User: The target is a PTS EIIA type-4 domain-containing protein from Pediococcus, possibly just one domain of it.

Target sequence: MTKIKTIITGHGNFANGIKSSLLLLASLPENYYFVDFEESMSPDQLSETFEQILQPNEEFVFFTDLLGGTPFKEAAKLSVNNRKVEVVTGCNLGALLETIYNSYENVSDYANDLIKISKQGTQLLKLDSSPIQPEDNTEFDDGI

Starting minibinder, 64 residues: QHFMSFQSLMLFALQMLKEIVDKLEDKGVDPEDRKELVEKLFDEVFDFFDELLEEERRRRRRRQ

Structure prediction before any mutation:
């Protein structure tokens, strides 16, 4: 039984879009929740939805689309008042896929791993012309 | 650039607020009193930064 629940939340159809991609690429555990902040919704209604998911003795990580947006603000309000709730921003499919089958001892370790993996997954494809021997530049142009 | 600076200051303020809440909990302050205080301070922090961000957006539009 996993103890840490993940709440994916964002503007419009962000959470449902992430859910659709996750269902295509992985088996989705039951500890994942997807909550969209839709145009007709107030911040209070969003917070009420979050509170319906939260339980007093359970650990949660919010993974929000944008830093400073309404989903972030409502999640941060809950996190400031509860040590068992962490908030991570910049929700991305790569971090979710890398962590979906992992076990974590506490919510802090999970949240930090999400941040680490998110940063590692955002790269510029470097096709440098300056290195004396670029590792992947021309070695495989005919072999594949 | 100013947008990135405001976000960093906001995160710092939220981190300090969380540290205050943790200290209040450790001292045994009543949970309902903690919650009310935190929500008030949280709202003021966000209102302040929302006003700064809105002023910066108006300034950028005027430069165009």
């Amino acid at each position: 039984m996993t103890k840490i629940k993940t709440i994916i939340t964002g503007h419009g159809n962000f959470a449902n879009g992430i859910k659709s991609s996750l269902l295509l690429l992985a088996s989705l555990p039951e500890n994942y929740y997807f909550v969209d902040f839709e145009e007709s919704m107030s911040p209070d209604q969003l917070s009420e939805t979050f509170e319906q998911i939260l339980q007093p003795n359970e650990e949660f990580v919010f993974f929000t689309d944008l830093l400073g947006g309404t989903p972030f603000k409502e999640a941060a309000k809950l996190s400031v008042n509860n040590r068992k709730v962490e908030v991570v921003t910049g929700c991305n499919l790569g971090a979710l896929l890398e962590t979906i089958y992992n076990s974590y001892e506490n919510v802090s370790d999970y949240a930090n791993d999400l941040i680490k993996i998110s940063k590692q997954g955002t790269q510029l494809l470097k096709l440098d012309s300056s290195p004396i021997q670029p590792e992947d530049n021309t070695e495989f142009d005919d072999g594949i | 650039q100013h947008f990135m600076s405001f976000q960093s200051l906001m995160l710092f303020a939220l981190q300090m607020l969380k540290e205050i809440v943790d200290k209040l909990e450790d001292k045994g302050v009543d949970p309902e009193d903690r919650k009310e205080l935190v929500e008030k301070l949280f709202d003021e922090v966000f209102d302040f930064f929302d006003e700064l961000l809105e002023e910066e957006r108006r300034r950028r539009r005027r430069r165009q």

What is the site like?

Model: The target offers nonpolar surface at Leu67, Phe72, Ala76 and Val80, bordered by positive Lys73, Lys77 and Arg83. The binder's first helix runs from target Leu67 to Arg83, while its second lays Phe42 and Phe46 against the target helix carrying Phe72. All structures and outcomes here come from a prediction model, not measurement, and real binding may differ.

User: Call the best design so far the incumbent; each round changes it. Binder Leu11, in the first helix, rests against target Leu67. Does glycine in its place do anything to binding?

Model: Yes, it weakens predicted binding, and no reliable pose emerges. Glycine probably costs both nonpolar contact and helix stability.

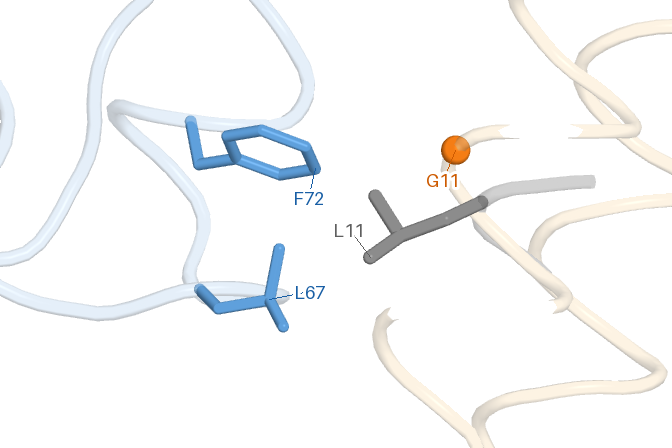
Glycine in place of Leu11 near target Leu67 and Phe72, with the old side chain gray, the new orange and target residues blue. The close-ups each come from a single predicted structure, whose polar contacts are dashed; the description keeps to bonds found in a majority of the models.

User: In the first helix, Leu14 touches target Phe72, while Asp22 makes a salt bridge and backbone hydrogen bond with target Arg83. Is alanine in place of Leu14, with serine in place of Asp22, an upgrade or a downgrade?

Model: Essentially a lateral move in the prediction, so the incumbent stays. The pose is uncertain, making this weak evidence that either side chain is dispensable.

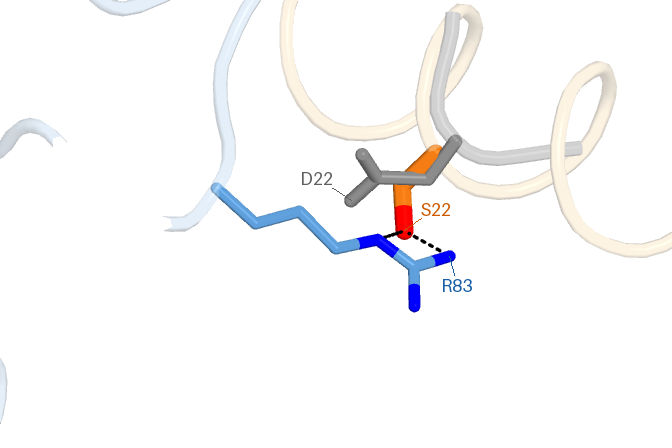
Serine in place of Asp22, with target Arg83.

User: Binder Phe3, in a loop, has no stable contact, and second-helix Lys35 grazes target Asn81. What's the likely effect of leucine in place of Phe3 and arginine in place of Lys35?

Model: No real change is predicted, and neither is kept. Leu3 finds no partner, and Arg35 offers the same charge and glancing contact as lysine.

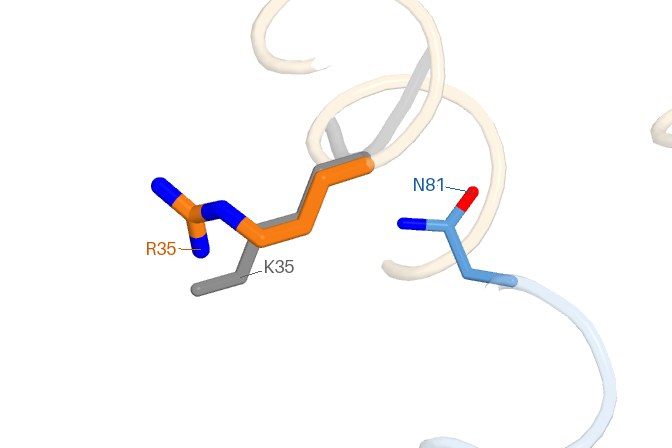
Arginine in place of Lys35 near target Asn81, with the old binder laid onto the new pose.

User: Glu39, in the second helix, has no lasting contact. Is binding gained or reduced with asparagine in its place?

Model: Gained, the model predicts, and this becomes the incumbent. Asn39 lies against target Lys77 and hydrogen-bonds to target Asn81. The shorter, neutral amide apparently fits between them better.

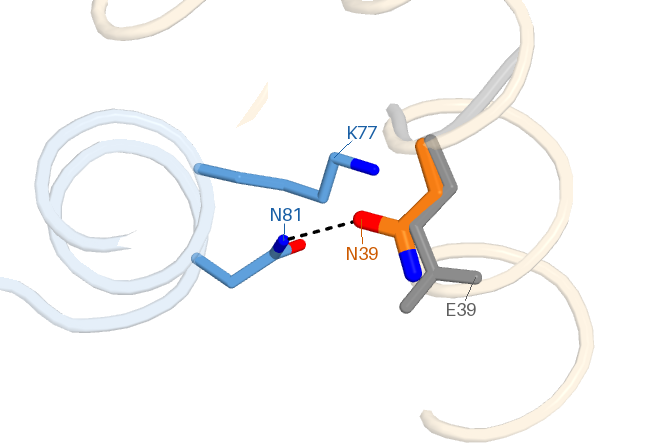
Asparagine in place of Glu39, with target Lys77 and Asn81.

User: One turn along, Asp43 forms a salt bridge with target Lys77. What is the net effect of isoleucine in its place?

Model: A net loss in computed binding. Ile43 holds no contact, and binder Phe42 leaves target Val80, although binder Met10 gains packing. Losing the charge pair is the likely cause.

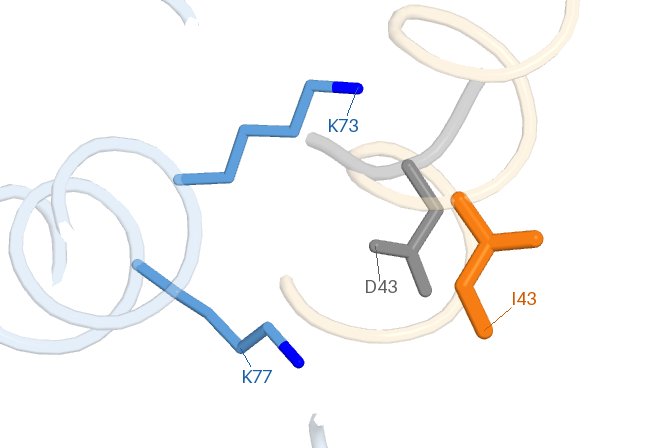
Isoleucine in place of Asp43, with target Lys73 and Lys77.

User: In the first helix, Phe6 has no regular partner and Lys18 leans on target Val80. Is isoleucine in place of Phe6, with arginine in place of Lys18, harmful or helpful?

Model: Helpful, as modelled, and both carry forward. Ile6 stays unengaged, while Arg18 hydrogen-bonds to the backbone of target Ser79 and Val80 and lies against target Arg83 despite their like charges. Arginine's multiple hydrogen-bond donors plausibly explain the gain, though neither change is tested alone.

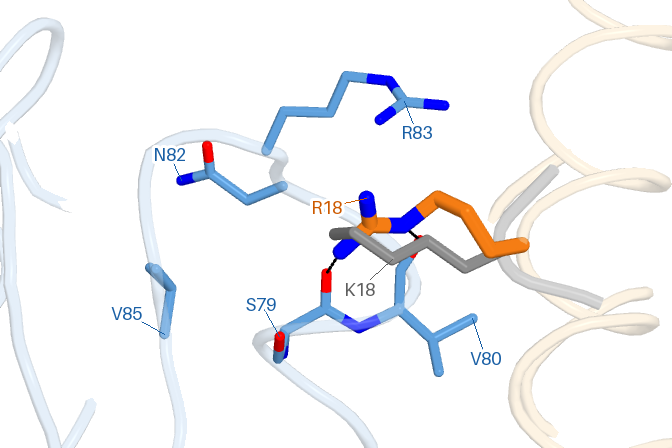
Arginine in place of Lys18, with target Ser79, Val80 and Arg83.

User: First-helix Leu17 now lacks a steady contact, and second-helix Asp50 pairs with target Lys73. Do valine in place of Leu17 and arginine in place of Asp50 do anything to binding?

Model: Not really; the prediction is neutral, and neither is kept. Val17 reaches target Val80, while Arg50 only skims target Gly68, Gly69, Thr70 and Lys73. New packing may offset the lost salt bridge.

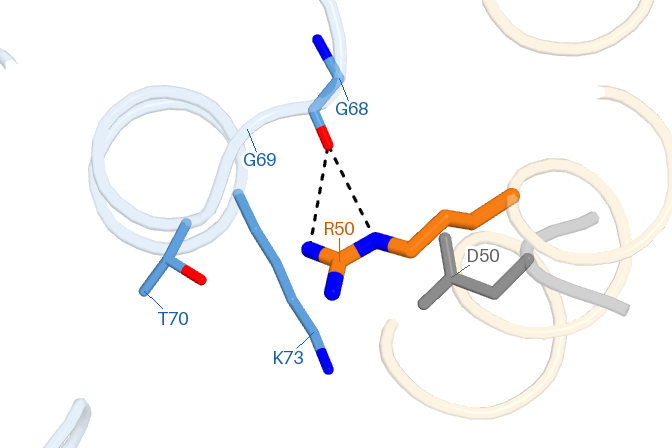
Arginine in place of Asp50, with target Gly68, Gly69, Thr70 and Lys73.

User: Binder Phe49 has no stable contact, unlike neighboring Asp50 with its bridge to target Lys73. Is tyrosine in place of Phe49, with arginine in place of Asp50, a step up or down?

Model: A predicted step up, and both join the incumbent. Tyr49 settles against target Gly68, and Arg50 hydrogen-bonds to target Thr70, though near the positive Lys73. Since Arg50 brings no gain alongside Val17, the benefit probably involves tyrosine covering the exposed target loop, alone or together with arginine.

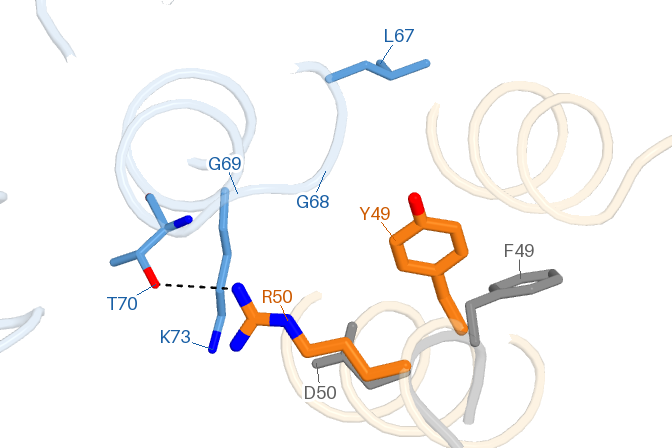
Tyrosine in place of Phe49 and arginine in place of Asp50, with target Gly68, Thr70 and Lys73.

User: In the first helix, Met10 contacts target Phe72, and Leu14 now brushes target Ala76 and Val80. What's the likely effect of threonine in place of Met10 and valine in place of Leu14?

Model: A large loss in predicted binding. Thr10 still meets target Phe72 and Val14 meets target Ala76, but Tyr49 leaves target Gly68. Both newcomers are shorter and beta-branched, which may unsettle the helix; their effects cannot be separated.

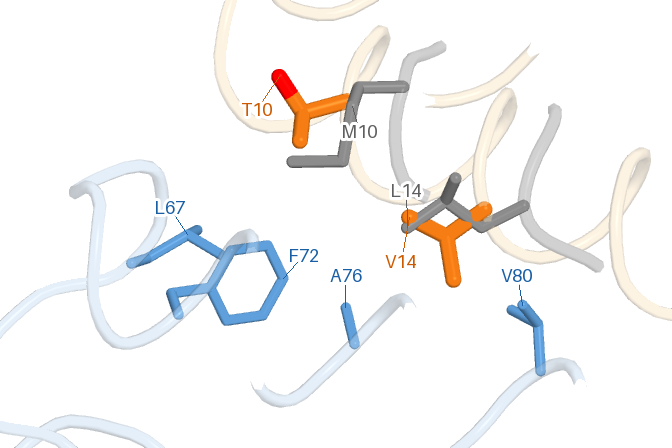
Threonine in place of Met10 and valine in place of Leu14, with target Leu67, Phe72, Ala76 and Val80.

User: Ile20, in the first helix, makes no consistent contact. Is binding gained or reduced with alanine in its place?

Model: Neither; computed binding is about unchanged, and the incumbent stands. Ala20 is equally uninvolved, though binder Val21 picks up target Val80. The position seems to lie outside the interface.

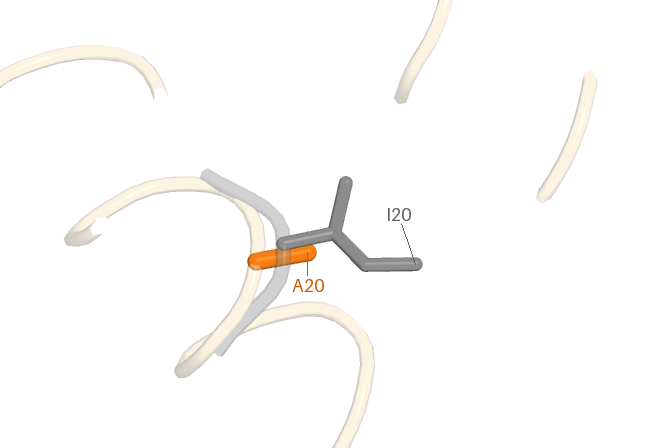
Alanine in place of Ile20, with no target residue close enough to draw.

User: Binder Arg18 bonds to the target backbone at Ser79 and Val80, and Phe42 nestles among target Lys73, Ala76, Lys77 and Val80. What is the net effect of histidine in place of Arg18 and aspartate in place of Phe42?

Model: A large predicted loss, with no trustworthy pose. Aspartate is probably a poor cover for that nonpolar patch, and histidine lacks arginine's reach. Either or both could be responsible.

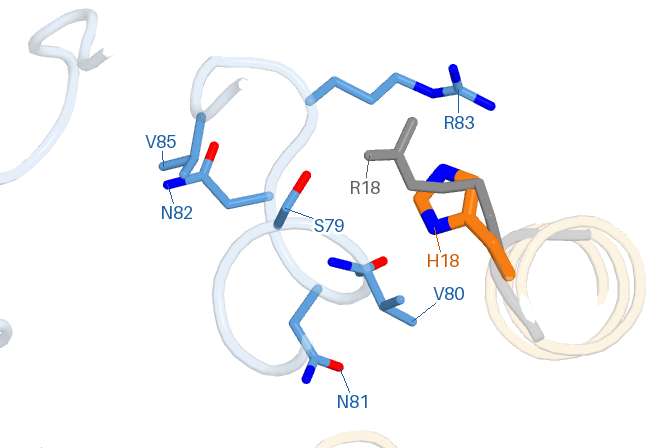
Histidine in place of Arg18 near target Ser79, Val80 and Arg83, with the variant laid onto the earlier pose.

User: First-helix Gln7 touches target Leu67, and second-helix Arg34 has no steady partner. Is glutamate in place of Gln7, with threonine in place of Arg34, harmful or helpful?

Model: Helpful in the prediction, and both are kept. Glu7 still touches target Leu67, and Thr34 stays free. Binder Arg18 trades its backbone bond from target Val80 to Arg83 and gains a salt bridge with target Glu86. Val21 meets target Asn81, while Arg50 loses its bond to target Thr70. A more negative binder may suit this positive site, but contacts at the changed positions don't explain the gain.

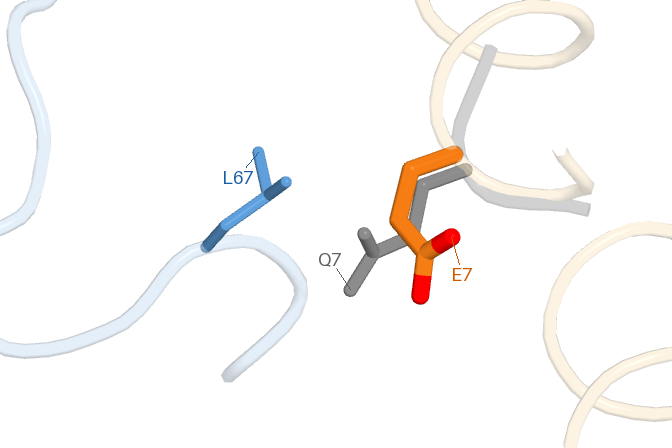
Glutamate in place of Gln7, with target Leu67.

User: In the second helix, Lys35 grazes target Glu51 and Asn81, and Phe46 presses on target Gly68, Phe72 and Lys73. Do arginine in place of Lys35 and valine in place of Phe46 affect binding at all?

Model: Yes, they greatly weaken modelled binding. Arg35 loses contact, Val46 misses target Phe72, and Arg18 loses its bonds to target Ser79, Arg83 and Glu86. The missing aromatic ring is the likelier cause, though this pair cannot establish that.

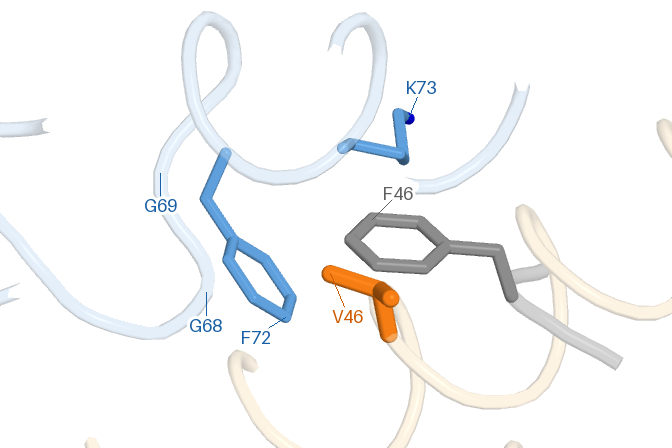
Valine in place of Phe46, with target Gly68, Phe72 and Lys73.

User: Is valine in place of Phe46 alone, at that same spot against target Phe72, an upgrade or a downgrade?

Model: A large predicted downgrade, so this change suffices by itself. Val46 keeps target Gly68 and Lys73 but not Phe72, and the same Arg18 bonds vanish. Valine appears too short to replace the ring-to-ring packing, which may also position the rest of the binder.

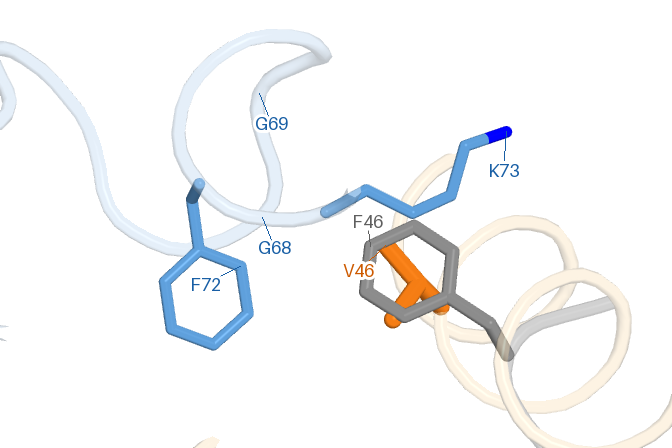
Valine in place of Phe46 as a single change, with target Gly68, Phe72 and Lys73.

User: Binder Met10 sits against target Phe72, and second-helix Val38 against target Asn81. What's the likely effect of leucine in place of Met10 and serine in place of Val38?

Model: A loss in binding is expected. Leu10 scarcely reaches target Phe72. Ser38 hydrogen-bonds to target Asn81, but Val21 loses that partner, and Arg18 and Asp22 lose backbone bonds with target Arg83. One new hydrogen bond apparently cannot repay the lost packing.

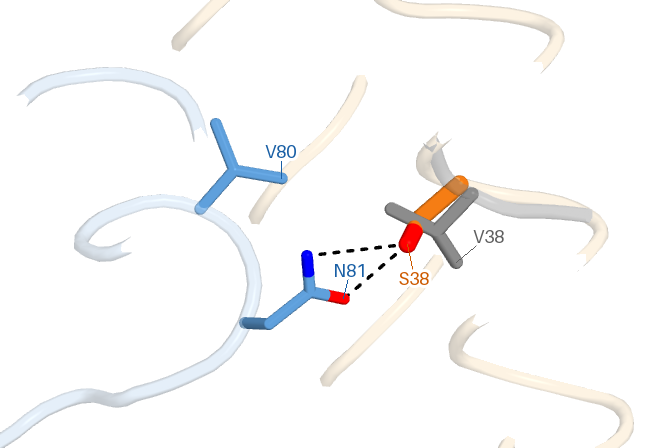
Serine in place of Val38, with target Val80 and Asn81.

User: In the first helix, Leu14 lightly touches target Ala76 and Val80, and Asp26 pairs with target Arg83. Is binding gained or reduced with alanine in place of each?

Model: Sharply reduced, in the model. Ala26 loses the salt bridge, Ala14 only brushes target Val80, and Met10 leaves target Phe72. Ala14 also appears in the earlier neutral pair, hinting that the lost charge matters more, but that round has an uncertain pose and a different incumbent.

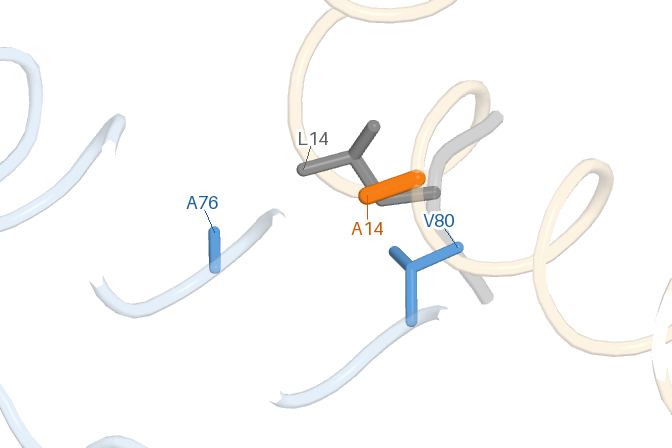
Alanine in place of Leu14, with target Ala76 and Val80.

User: Binder Lys35 skims target Glu51 and Asn81, while Arg60, far along the second helix, has no lasting contact. What is the net effect of arginine in place of Lys35 and glutamine in place of Arg60?

Model: No net effect is predicted, so the incumbent remains. Arg35 just reaches target Asn81 and Gln60 stays free, consistent with a conservative swap at the rim and another beyond it.

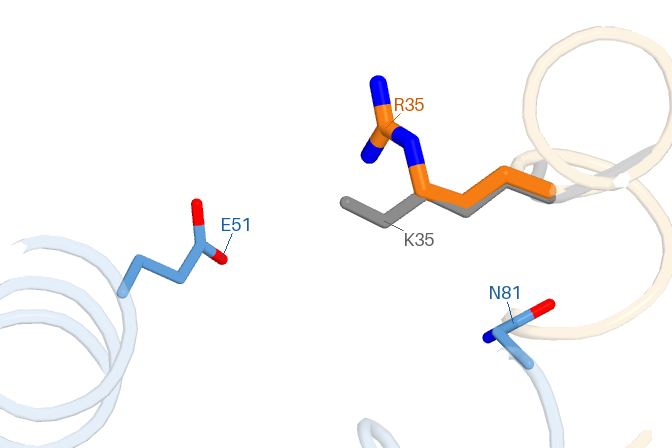
Arginine in place of Lys35, with target Glu51 and Asn81.

User: Is methionine in place of Lys35, beside those same target residues, harmful or helpful?

Model: Harmful, by prediction. Met35 grazes target Asn81, Val21 loses that contact, and Arg18 loses its bonds to target Arg83 and Glu86. Since arginine seems tolerated, positive charge here may help align the binder, perhaps through attraction to target Glu51.

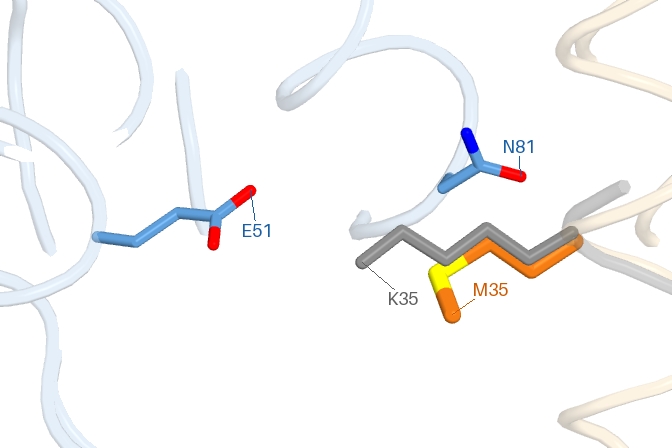
Methionine in place of Lys35, with target Glu51 and Asn81.

User: Which design is best overall?

Model: The incumbent carrying Ile6, Glu7, Arg18, Thr34, Asn39, Tyr49 and Arg50. It is predicted to bind far better than the start, with a confidently modelled interface.

Final sequence: QHFMSIESLMLFALQMLREIVDKLEDKGVDPEDTKELVNKLFDEVFDFYRELLEEERRRRRRRQ

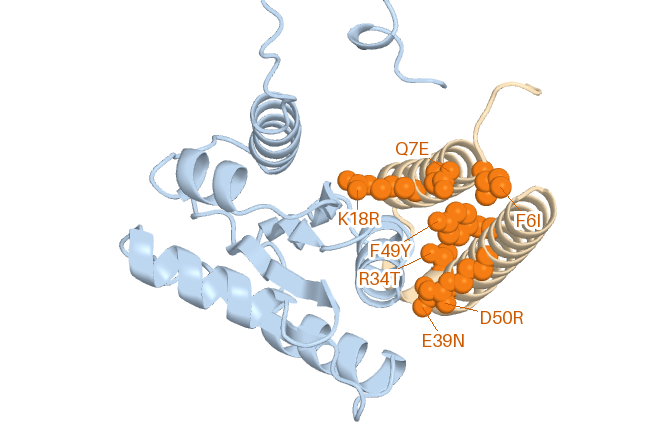
The final complex, with the target pale blue, the binder pale orange and side chains that differ from the start as orange spheres.

User: What does this target want from a binder?

Model: The predictions favor an aromatic center: most clearly Phe46 against target Phe72, with Phe42 over target Ala76 and Val80, and Tyr49 at target Gly68. Beside it they favor sizable, helix-friendly nonpolar side chains, with Met10 on target Phe72, Leu11 on target Leu67 and probably Leu14 nearby.

Around that center they favor matched polar groups. Binder Asp22, Glu25 and Asp26 surround target Arg83, Asp43 pairs with target Lys77, Asn39 bonds to target Asn81, and Arg18 reaches the target's backbone and Glu86. Several of these preferences rest only on paired changes or modelled contacts.

They argue against shrinking the central aromatics, putting glycine at binder position 11, or replacing the charges of Asp43 and Lys35 with nonpolar groups. Binder positions 3, 20 and 60, away from the interface, appear to offer little.